Target, a type II bacterial toxin-antitoxin system ParE-like toxin domain-containing protein from Candidatus Kuenenbacteria (possibly a single domain of it): MYEIKFRKSVKKDFKRLDSGAREMIVGEILPALSLNPRQGEKFRTKKISLWKFGFSFNGVEYRIIYDIYEQELVILVIMIGSRENFYRKLNLRLR

Starting binder, a 124-residue nanobody: EVQLVESGGGVVQPGGSLRLSCAASGFTISRYVMYWYRQAAGIERELIASIAVEFPPFYVDSVKGRFTISRDNSENTMYLQMNSLRAEDTGLYYCAARKRSEGFRSSGGPIDYWGQGTLVTVSS

Modelled complex:
């Protein structure tokens, strides 16, 4: 079972979310990733590989971006947001 | 007909412990994600912990290691064991229930049911 940790910037992401989506993330999505972080999809940015997990809430598509630290058994959540303009926002977050 | 009733709140000194209960009626908690929220005076209600069948519990950083959420499906009751209490833990504690999604494509709404709250005061 992996420990979930958050980058400080994710605090703003949580504040922007619809409350129901936030509740789904906390109550179901993050617990599920804690059990098996590899249910997400690995992808590559300019210089690093990360993981993404997509889910839907009330017709809106969301993404969670995270990294896996296998030796520490840690998942570091880097960004949460809706699908719209997601990769542009992610590139800004990663600079 | 549907009720969530919190109990176990009270006044306790810093470093003390309390155990909160959330008794549910009118629905079966095993089909729901169960949550604890708290609200301090002048602050918006904040989620602190959640539990669902087959998932590990989730805790926010400010309570992790000090609070333990649990459930007893046969008693239809959820619990929050609060240890090493601090003044900042003072507030009104609510339980809440949201129907579990089917996989990761939810068409459900927000929290379905809220309790009325139980007051926790941590002061010397």
């Amino acid at each position: 079972m992996y420990e979930i940790k958050f980058r400080k910037s994710v605090k703003k992401d949580f504040k922007r979310l619809d409350s129901g989506a936030r509740e789904m993330i906390v109550g179901e999505i993050l617990p599920a990733l804690s059990l098996n972080p590899r249910q997400g999809e690995k992808f590559r940015t300019k210089k690093i590989s990360l993981w993404k997990f997509g889910f839907s809430f009330n017709g809106v598509e969301y993404r969670i971006i995270y990294d896996i630290y296998e030796q520490e058994l840690v998942i570091l959540v880097i960004m949460i947001g809706s699908r719209e303009n997601f990769y542009r926002k992610l590139n800004l977050r990663l600079r | 007909e549907v009720q969530l009733v919190e109990s176990g709140g009270g006044v306790v000194q810093p470093g003390g412990s309390l155990r909160l209960s959330c008794a549910a009626s009118g629905f079966t908690i095993s089909r729901y994600v169960m949550y604890w929220y708290r609200q301090a005076a002048g602050i918006e209600r904040e989620l602190i912990a959640s539990i669902a069948v087959e998932f590990p519990p989730f805790y926010v950083d400010s309570v992790k290691g000090r609070f333990t959420i649990s459930r007893d499906n046969s008693e239809n009751t959820m619990y929050l064991q609060m240890n090493s209490l601090r003044a900042e833990d003072t507030g009104l504690y609510y339980c809440a229930a949201r129907k579990r999604s089917e996989g990761f494509r939810s068409s459900g709404g927000p929290i379905d049911y809220w309790g009325q709250g139980t007051l926790v005061t941590v002061s010397s």

The site comprised a largely helical stretch of the target, from Glu23 to Leu35, and a strand around Phe53 to Ser56. The nanobody's CDR1, CDR2 and nearby framework lay mainly along the helical stretch, while CDR3 reached both elements. Every structure and outcome described here was computed, and none rests on a binding measurement. Residues are numbered sequentially along each chain, without an antibody numbering scheme.

The first mutant combined V33Y in CDR1 with F104W in CDR3. Val33 had rested against target Gly27 and Glu28, while Phe104 had contacted target Ile29, Ala32 and Phe53 and paired its backbone with that of Ser56. The mutant came out far behind the starting design in the prediction. It could not be placed reliably on the target. Both side chains had grown, which suggested crowding, but this pair alone could not show where.

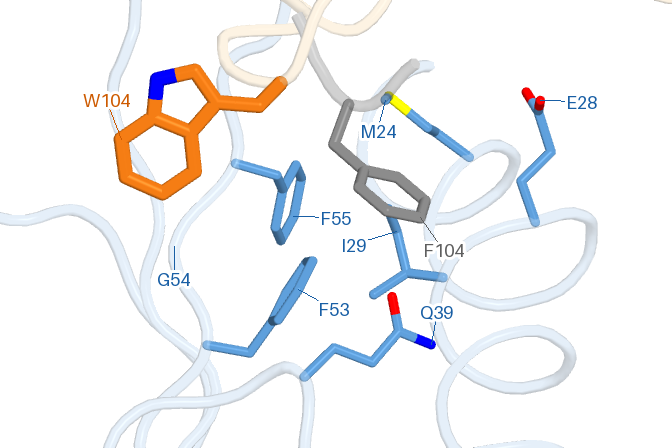
F104W overlaid on the earlier design's pose, with the old side chain in gray, the new one in orange and target residues, including Ile29 and Phe53, in blue. Only one of the repeated predictions is pictured each time, with dashes for its possible hydrogen bonds; only those that persist from model to model count as bonds in the text.

F104L was next paired with P110G, also in CDR3. Phe104 lay against target Ile29, Ala32 and Phe53, whereas Pro110 only grazed target Glu23. The pair was predicted to improve binding, and both mutations were carried forward. Leu104 sat against target Phe53 and Phe55 and kept the backbone hydrogen bond to Ser56. Gly110 brushed target Gly20, Glu23 and Phe57, and binder Phe58 lost contact with target Leu30. A smaller hydrophobic side chain or a freer backbone may have helped CDR3 settle along the strand.

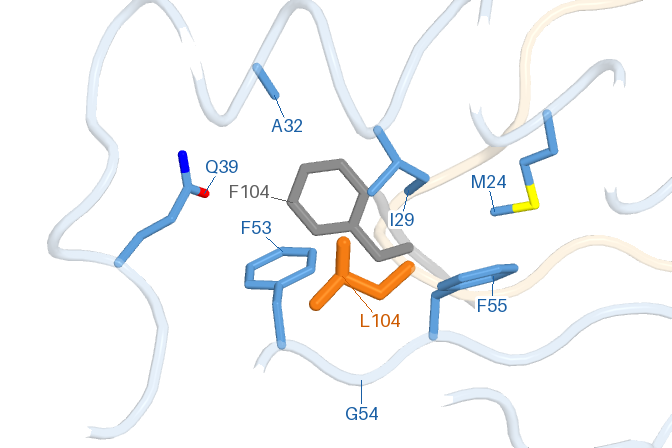
F104L among target residues including Ile29, Ala32, Phe53 and Phe55.

V33Y was then made alone on this new background, replacing the valine that met target Gly27 and Glu28. Predicted binding was severely impaired, and no dependable binding geometry emerged. Glycine lets a partner approach a helix closely, probably leaving room for valine but not for a tyrosine ring. This mutation could have sufficed to explain the first mutant's result, so the effect of Trp104 remained unknown.

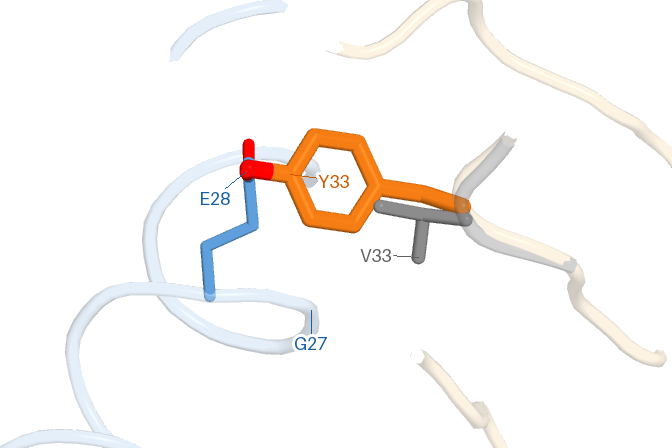
V33Y superimposed on the earlier design's pose, beside target Gly27 and Glu28.

Another mutant joined R105S to the reversion G110P. Arg105 in CDR3 had touched and hydrogen-bonded to target Ser56, and Gly110 had made only marginal contacts. This mutant came out behind the best design so far in the prediction. Ser105 scarcely reached target Ser56 and Pro110 skimmed Glu23, although binder Leu104 gained contact with target Ile29. The lost arginine contacts, the stiffer loop or both may have been responsible.

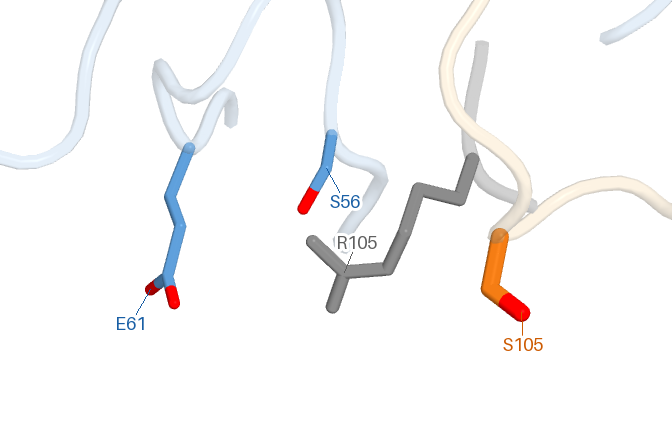
R105S with target Ser56 and Glu61.

Y35D replaced a CDR1 tyrosine that lay against target Glu23 and hydrogen-bonded to its backbone. The prediction put this mutant far behind, and its position on the target was uncertain. Aspartate was probably too short to reproduce the tyrosine's contacts, and it would have brought a negative charge near the target glutamate.

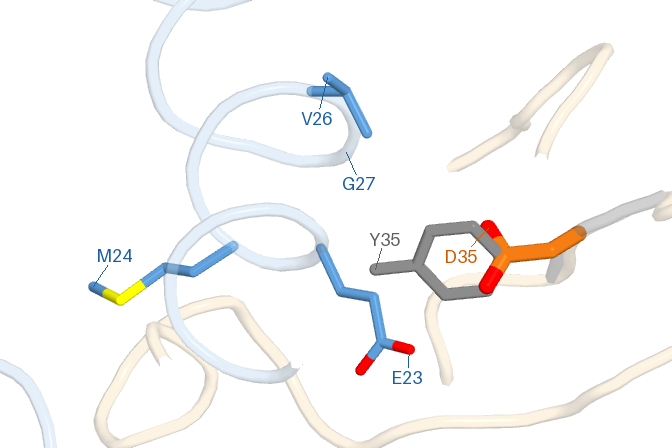
Y35D laid onto the earlier design's pose, with target Glu23, Met24, Val26 and Gly27.

G103N added a side chain at a CDR3 position that had only brushed target Met24. It was predicted to improve binding greatly and joined F104L and P110G in the best design so far. Asn103 still made only glancing contact with Met24, and binder Leu104 lost its packing against target Phe53, so the contacts did not explain the gain. One possibility was that replacing a flexible glycine favored a suitable loop conformation.

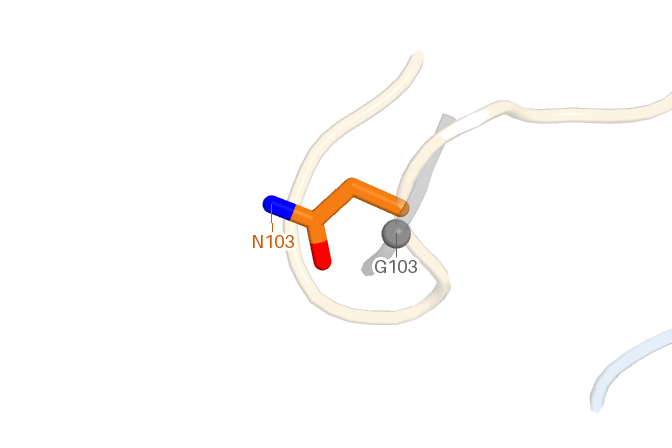
G103N, with no target residue near enough to be drawn.

E54I in CDR2 was combined with R98Y in CDR3. Glu54 had just reached target Leu35, while Arg98 had leaned on target Met24 and formed a salt bridge with Glu28. Together the mutations were predicted to impair binding severely. No trustworthy complex was obtained. Loss of the charge pair was a plausible cause, although the two mutations were not separated.

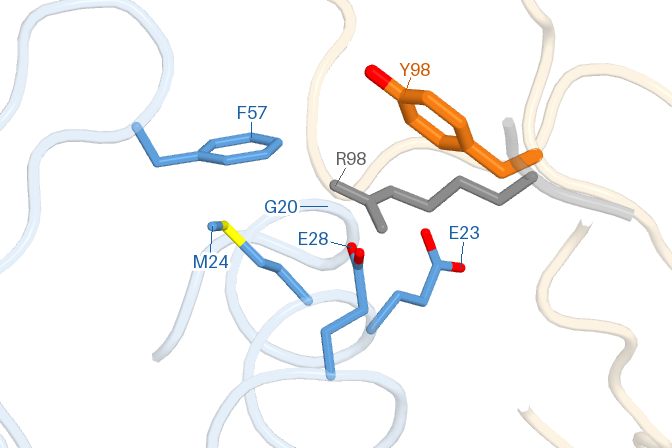
R98Y placed on the earlier design's pose, with target residues including Met24, Glu28 and Phe57.

P56I altered a CDR2 proline that contacted target Met1, Pro31 and Leu35. The mutant came out ahead in the prediction and became the best design so far. Ile56 kept the same partners, but other contacts shifted. Binder Ala52 now packed against target Pro31 and binder Glu54 against Leu35, while binder Phe55 lost Glu28 and Pro31. Framework Leu47 exchanged target Val26 for Arg22. A branched aliphatic residue probably suited this nonpolar patch, and removing the proline may have let CDR2 reseat.

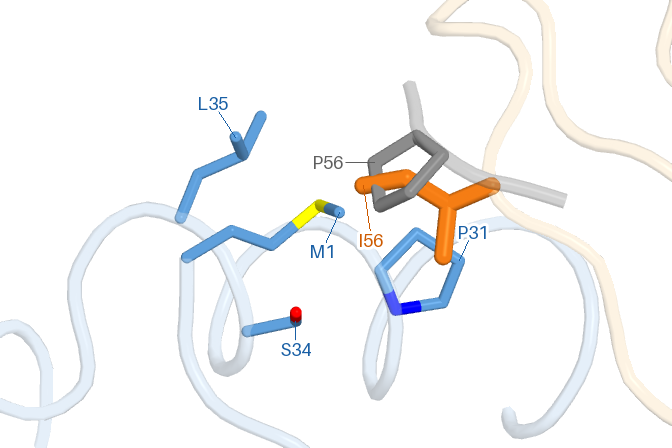
P56I with target Met1, Pro31, Ser34 and Leu35.

L104K introduced a positive charge where leucine, in the updated complex, touched target Glu28, Ile29 and Phe53. Predicted binding was essentially unchanged, and leucine was retained. Lys104 lay against target Met24, Glu28 and Ala32, while framework Leu47 and Asp61 lost packing against target Arg22 and Lys11, respectively. The hydrocarbon portion of lysine may have stood in for leucine.

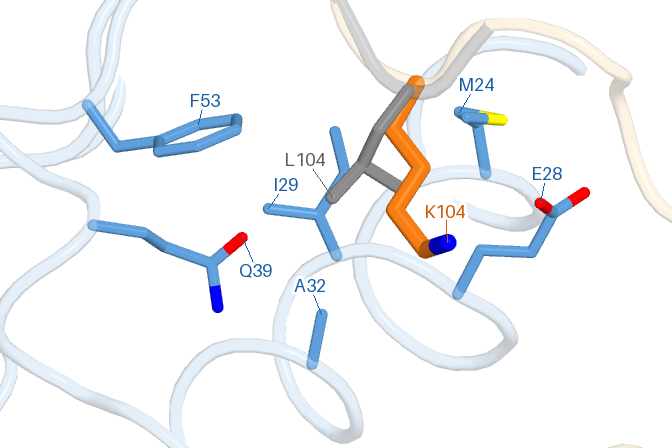
L104K among target residues including Met24, Glu28, Ala32 and Phe53.

I111V shortened a CDR3 side chain that rested on target Glu23. The mutant came out about level in the prediction and was not kept. Val111 hardly reached Glu23, suggesting that the contact made by the extra carbon contributed little.

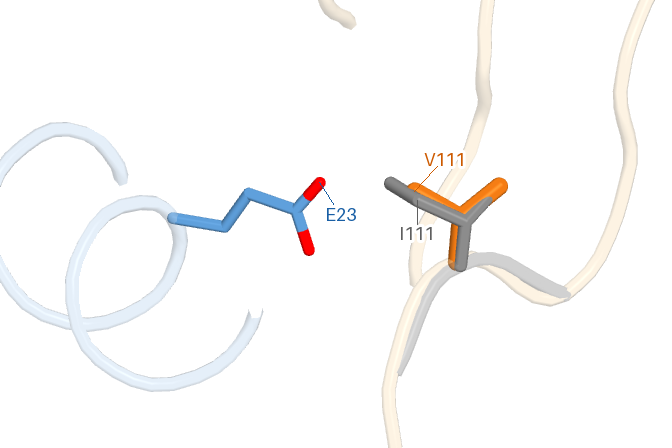
I111V beside target Glu23.

L104I moved the branch point of the side chain facing target Glu28, Ile29 and Phe53. It made no appreciable difference to predicted binding, and Leu104 stayed. Ile104 contacted target Met24 and Phe53, and binder Asp61 lost both its packing and its salt bridge with target Lys11. Position 104 appeared to accept several shapes, and that framework salt bridge seemed dispensable.

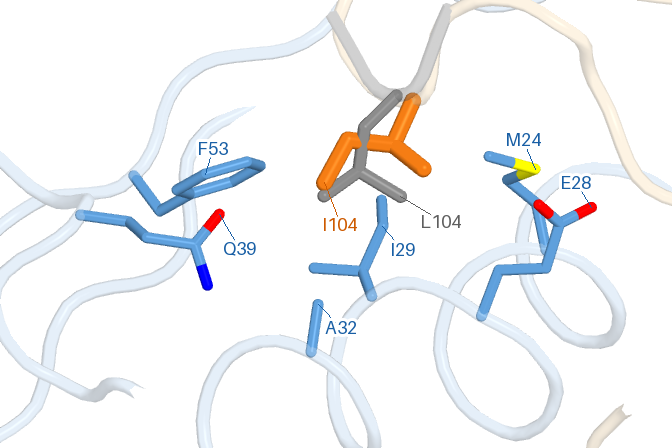
L104I with target residues including Met24, Ile29 and Phe53.

E54R was tested together with S101I in CDR3. Glu54 had packed against target Leu35, and Ser101 had touched target Met24 and hydrogen-bonded to Glu28 through both backbone and side chain. The double mutant fell far behind in the prediction. Arg54 only grazed Leu35, while Ile101 contacted Met24 and Glu28 and kept the backbone bond alone. Binder Arg98 lost its salt bridge to target Glu28, and binder Arg100 lost its packing there. Disruption around Glu28 was a possible cause, but so was the charge reversal at binder position 54.

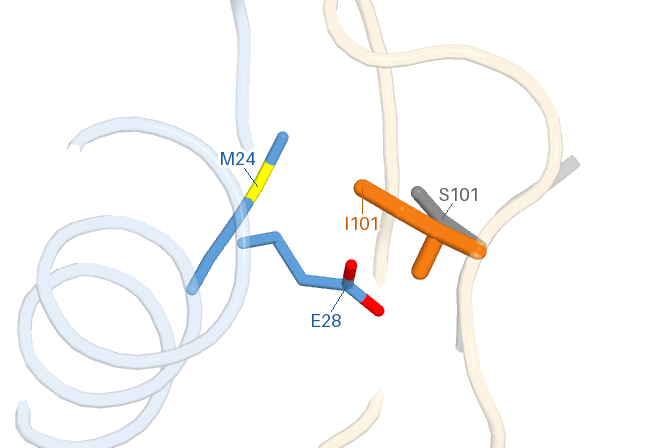
S101I with target Met24 and Glu28.

R98G removed the side chain that formed the salt bridge with target Glu28. It was predicted to impair binding greatly, and the nanobody could not be positioned with confidence. The mutation eliminated the charge pair and may also have loosened the base of CDR3.

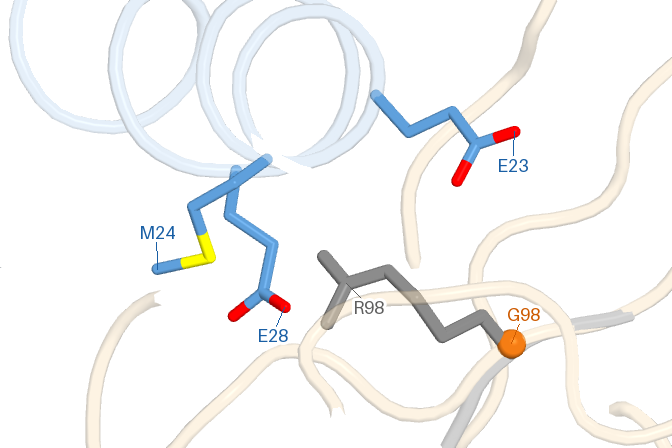
R98G overlaid on the earlier design's pose, with target Glu23, Met24 and Glu28.

R105G replaced an arginine that, in the best design so far, lay on target Phe53, hydrogen-bonded to the backbones of target Gln39 and Gly54, and paired its own backbone with Ser56. The mutant came out behind in the prediction. Gly105 retained only the backbone pairing. Binder Gly108 gained a backbone bond to target Ser56 and binder Leu104 reached Ala32, but binder Val33, Leu47 and Asp61 lost packing against target Glu28, Arg22 and Lys11, respectively. The arginine side chain apparently added something beyond strand pairing, consistent with the earlier mutant containing R105S.

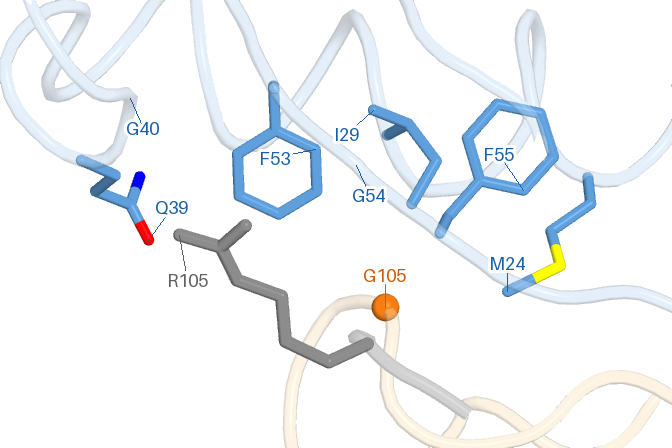
R105G among target residues including Gln39, Phe53 and Gly54.

R98F put an aromatic ring in place of the arginine paired with target Glu28. Predicted binding was impaired, though less than with glycine. Phe98 made only faint contact with target Met24, Glu28 and Phe57, and binder Leu47, Asp61 and Arg100 lost packing against target Arg22, Lys11 and Glu28, respectively. Every replacement of Arg98 had removed the positive charge and fared worse, which pointed to a role for the salt bridge that bulk could not fill.

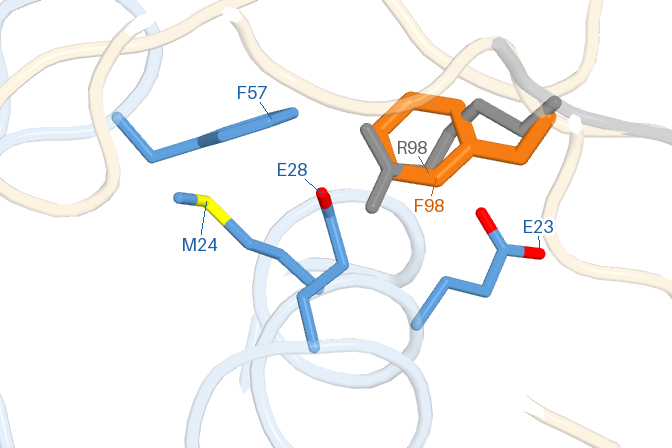
R98F with target Glu23, Met24, Glu28 and Phe57.

S101R replaced the serine that touched target Met24 and hydrogen-bonded to Glu28. The prediction was about even, so serine was kept. Arg101 packed against both residues and preserved the backbone bond to Glu28, while binder Leu104 and Ser107 lost contact with target Phe53 and Met24, respectively. The serine hydroxyl therefore seemed replaceable, and its loss alone was unlikely to explain the result for E54R with S101I.

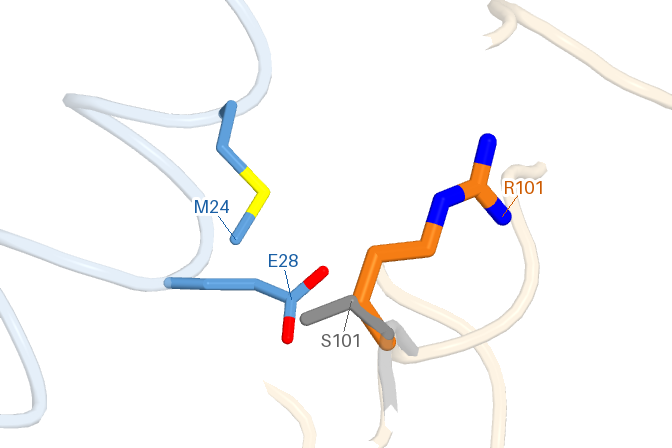
S101R beside target Met24 and Glu28.

The best design overall carried P56I, G103N, F104L and P110G. It came out far ahead of the starting design in the prediction, with a confidently modelled interface.

Its sequence was: EVQLVESGGGVVQPGGSLRLSCAASGFTISRYVMYWYRQAAGIERELIASIAVEFIPFYVDSVKGRFTISRDNSENTMYLQMNSLRAEDTGLYYCAARKRSENLRSSGGGIDYWGQGTLVTVSS

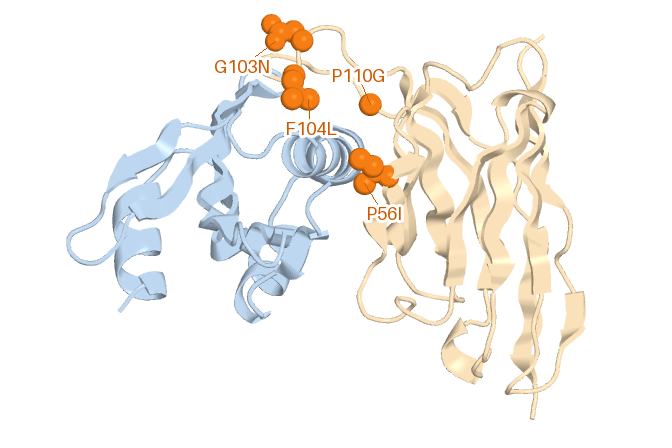
The whole final complex, with the target in pale blue, the binder in pale orange and the side chains that differ from the start as orange spheres.

Along the target's helical stretch, the predictions favored a compact residue at binder position 33 against Gly27, a tyrosine at 35 reaching the backbone of Glu23, and an arginine at 98 pairing with Glu28. Isoleucine was preferred to proline at binder position 56, on the nonpolar patch of target Met1, Pro31 and Leu35. Binder Tyr37 and Phe58 also made contacts but were never varied.

Along the strand, the favored design paired its CDR3 backbone with target Ser56 and Asn58, and used binder Arg105 to reach the backbones of target Gln39 and Gly54. Asparagine was strongly preferred to glycine at binder position 103, for reasons the contacts did not reveal. Leucine, isoleucine and lysine served about equally at 104, as did serine and arginine at 101 and isoleucine and valine at 111. Gly110 was favored only in combination and was never tested alone.

The predictions argued against tyrosine at binder position 33, aspartate at 35, and loss of the arginine at 98 or 105. They also disfavored E54R together with S101I, a combination in which the salt bridge to target Glu28 was lost.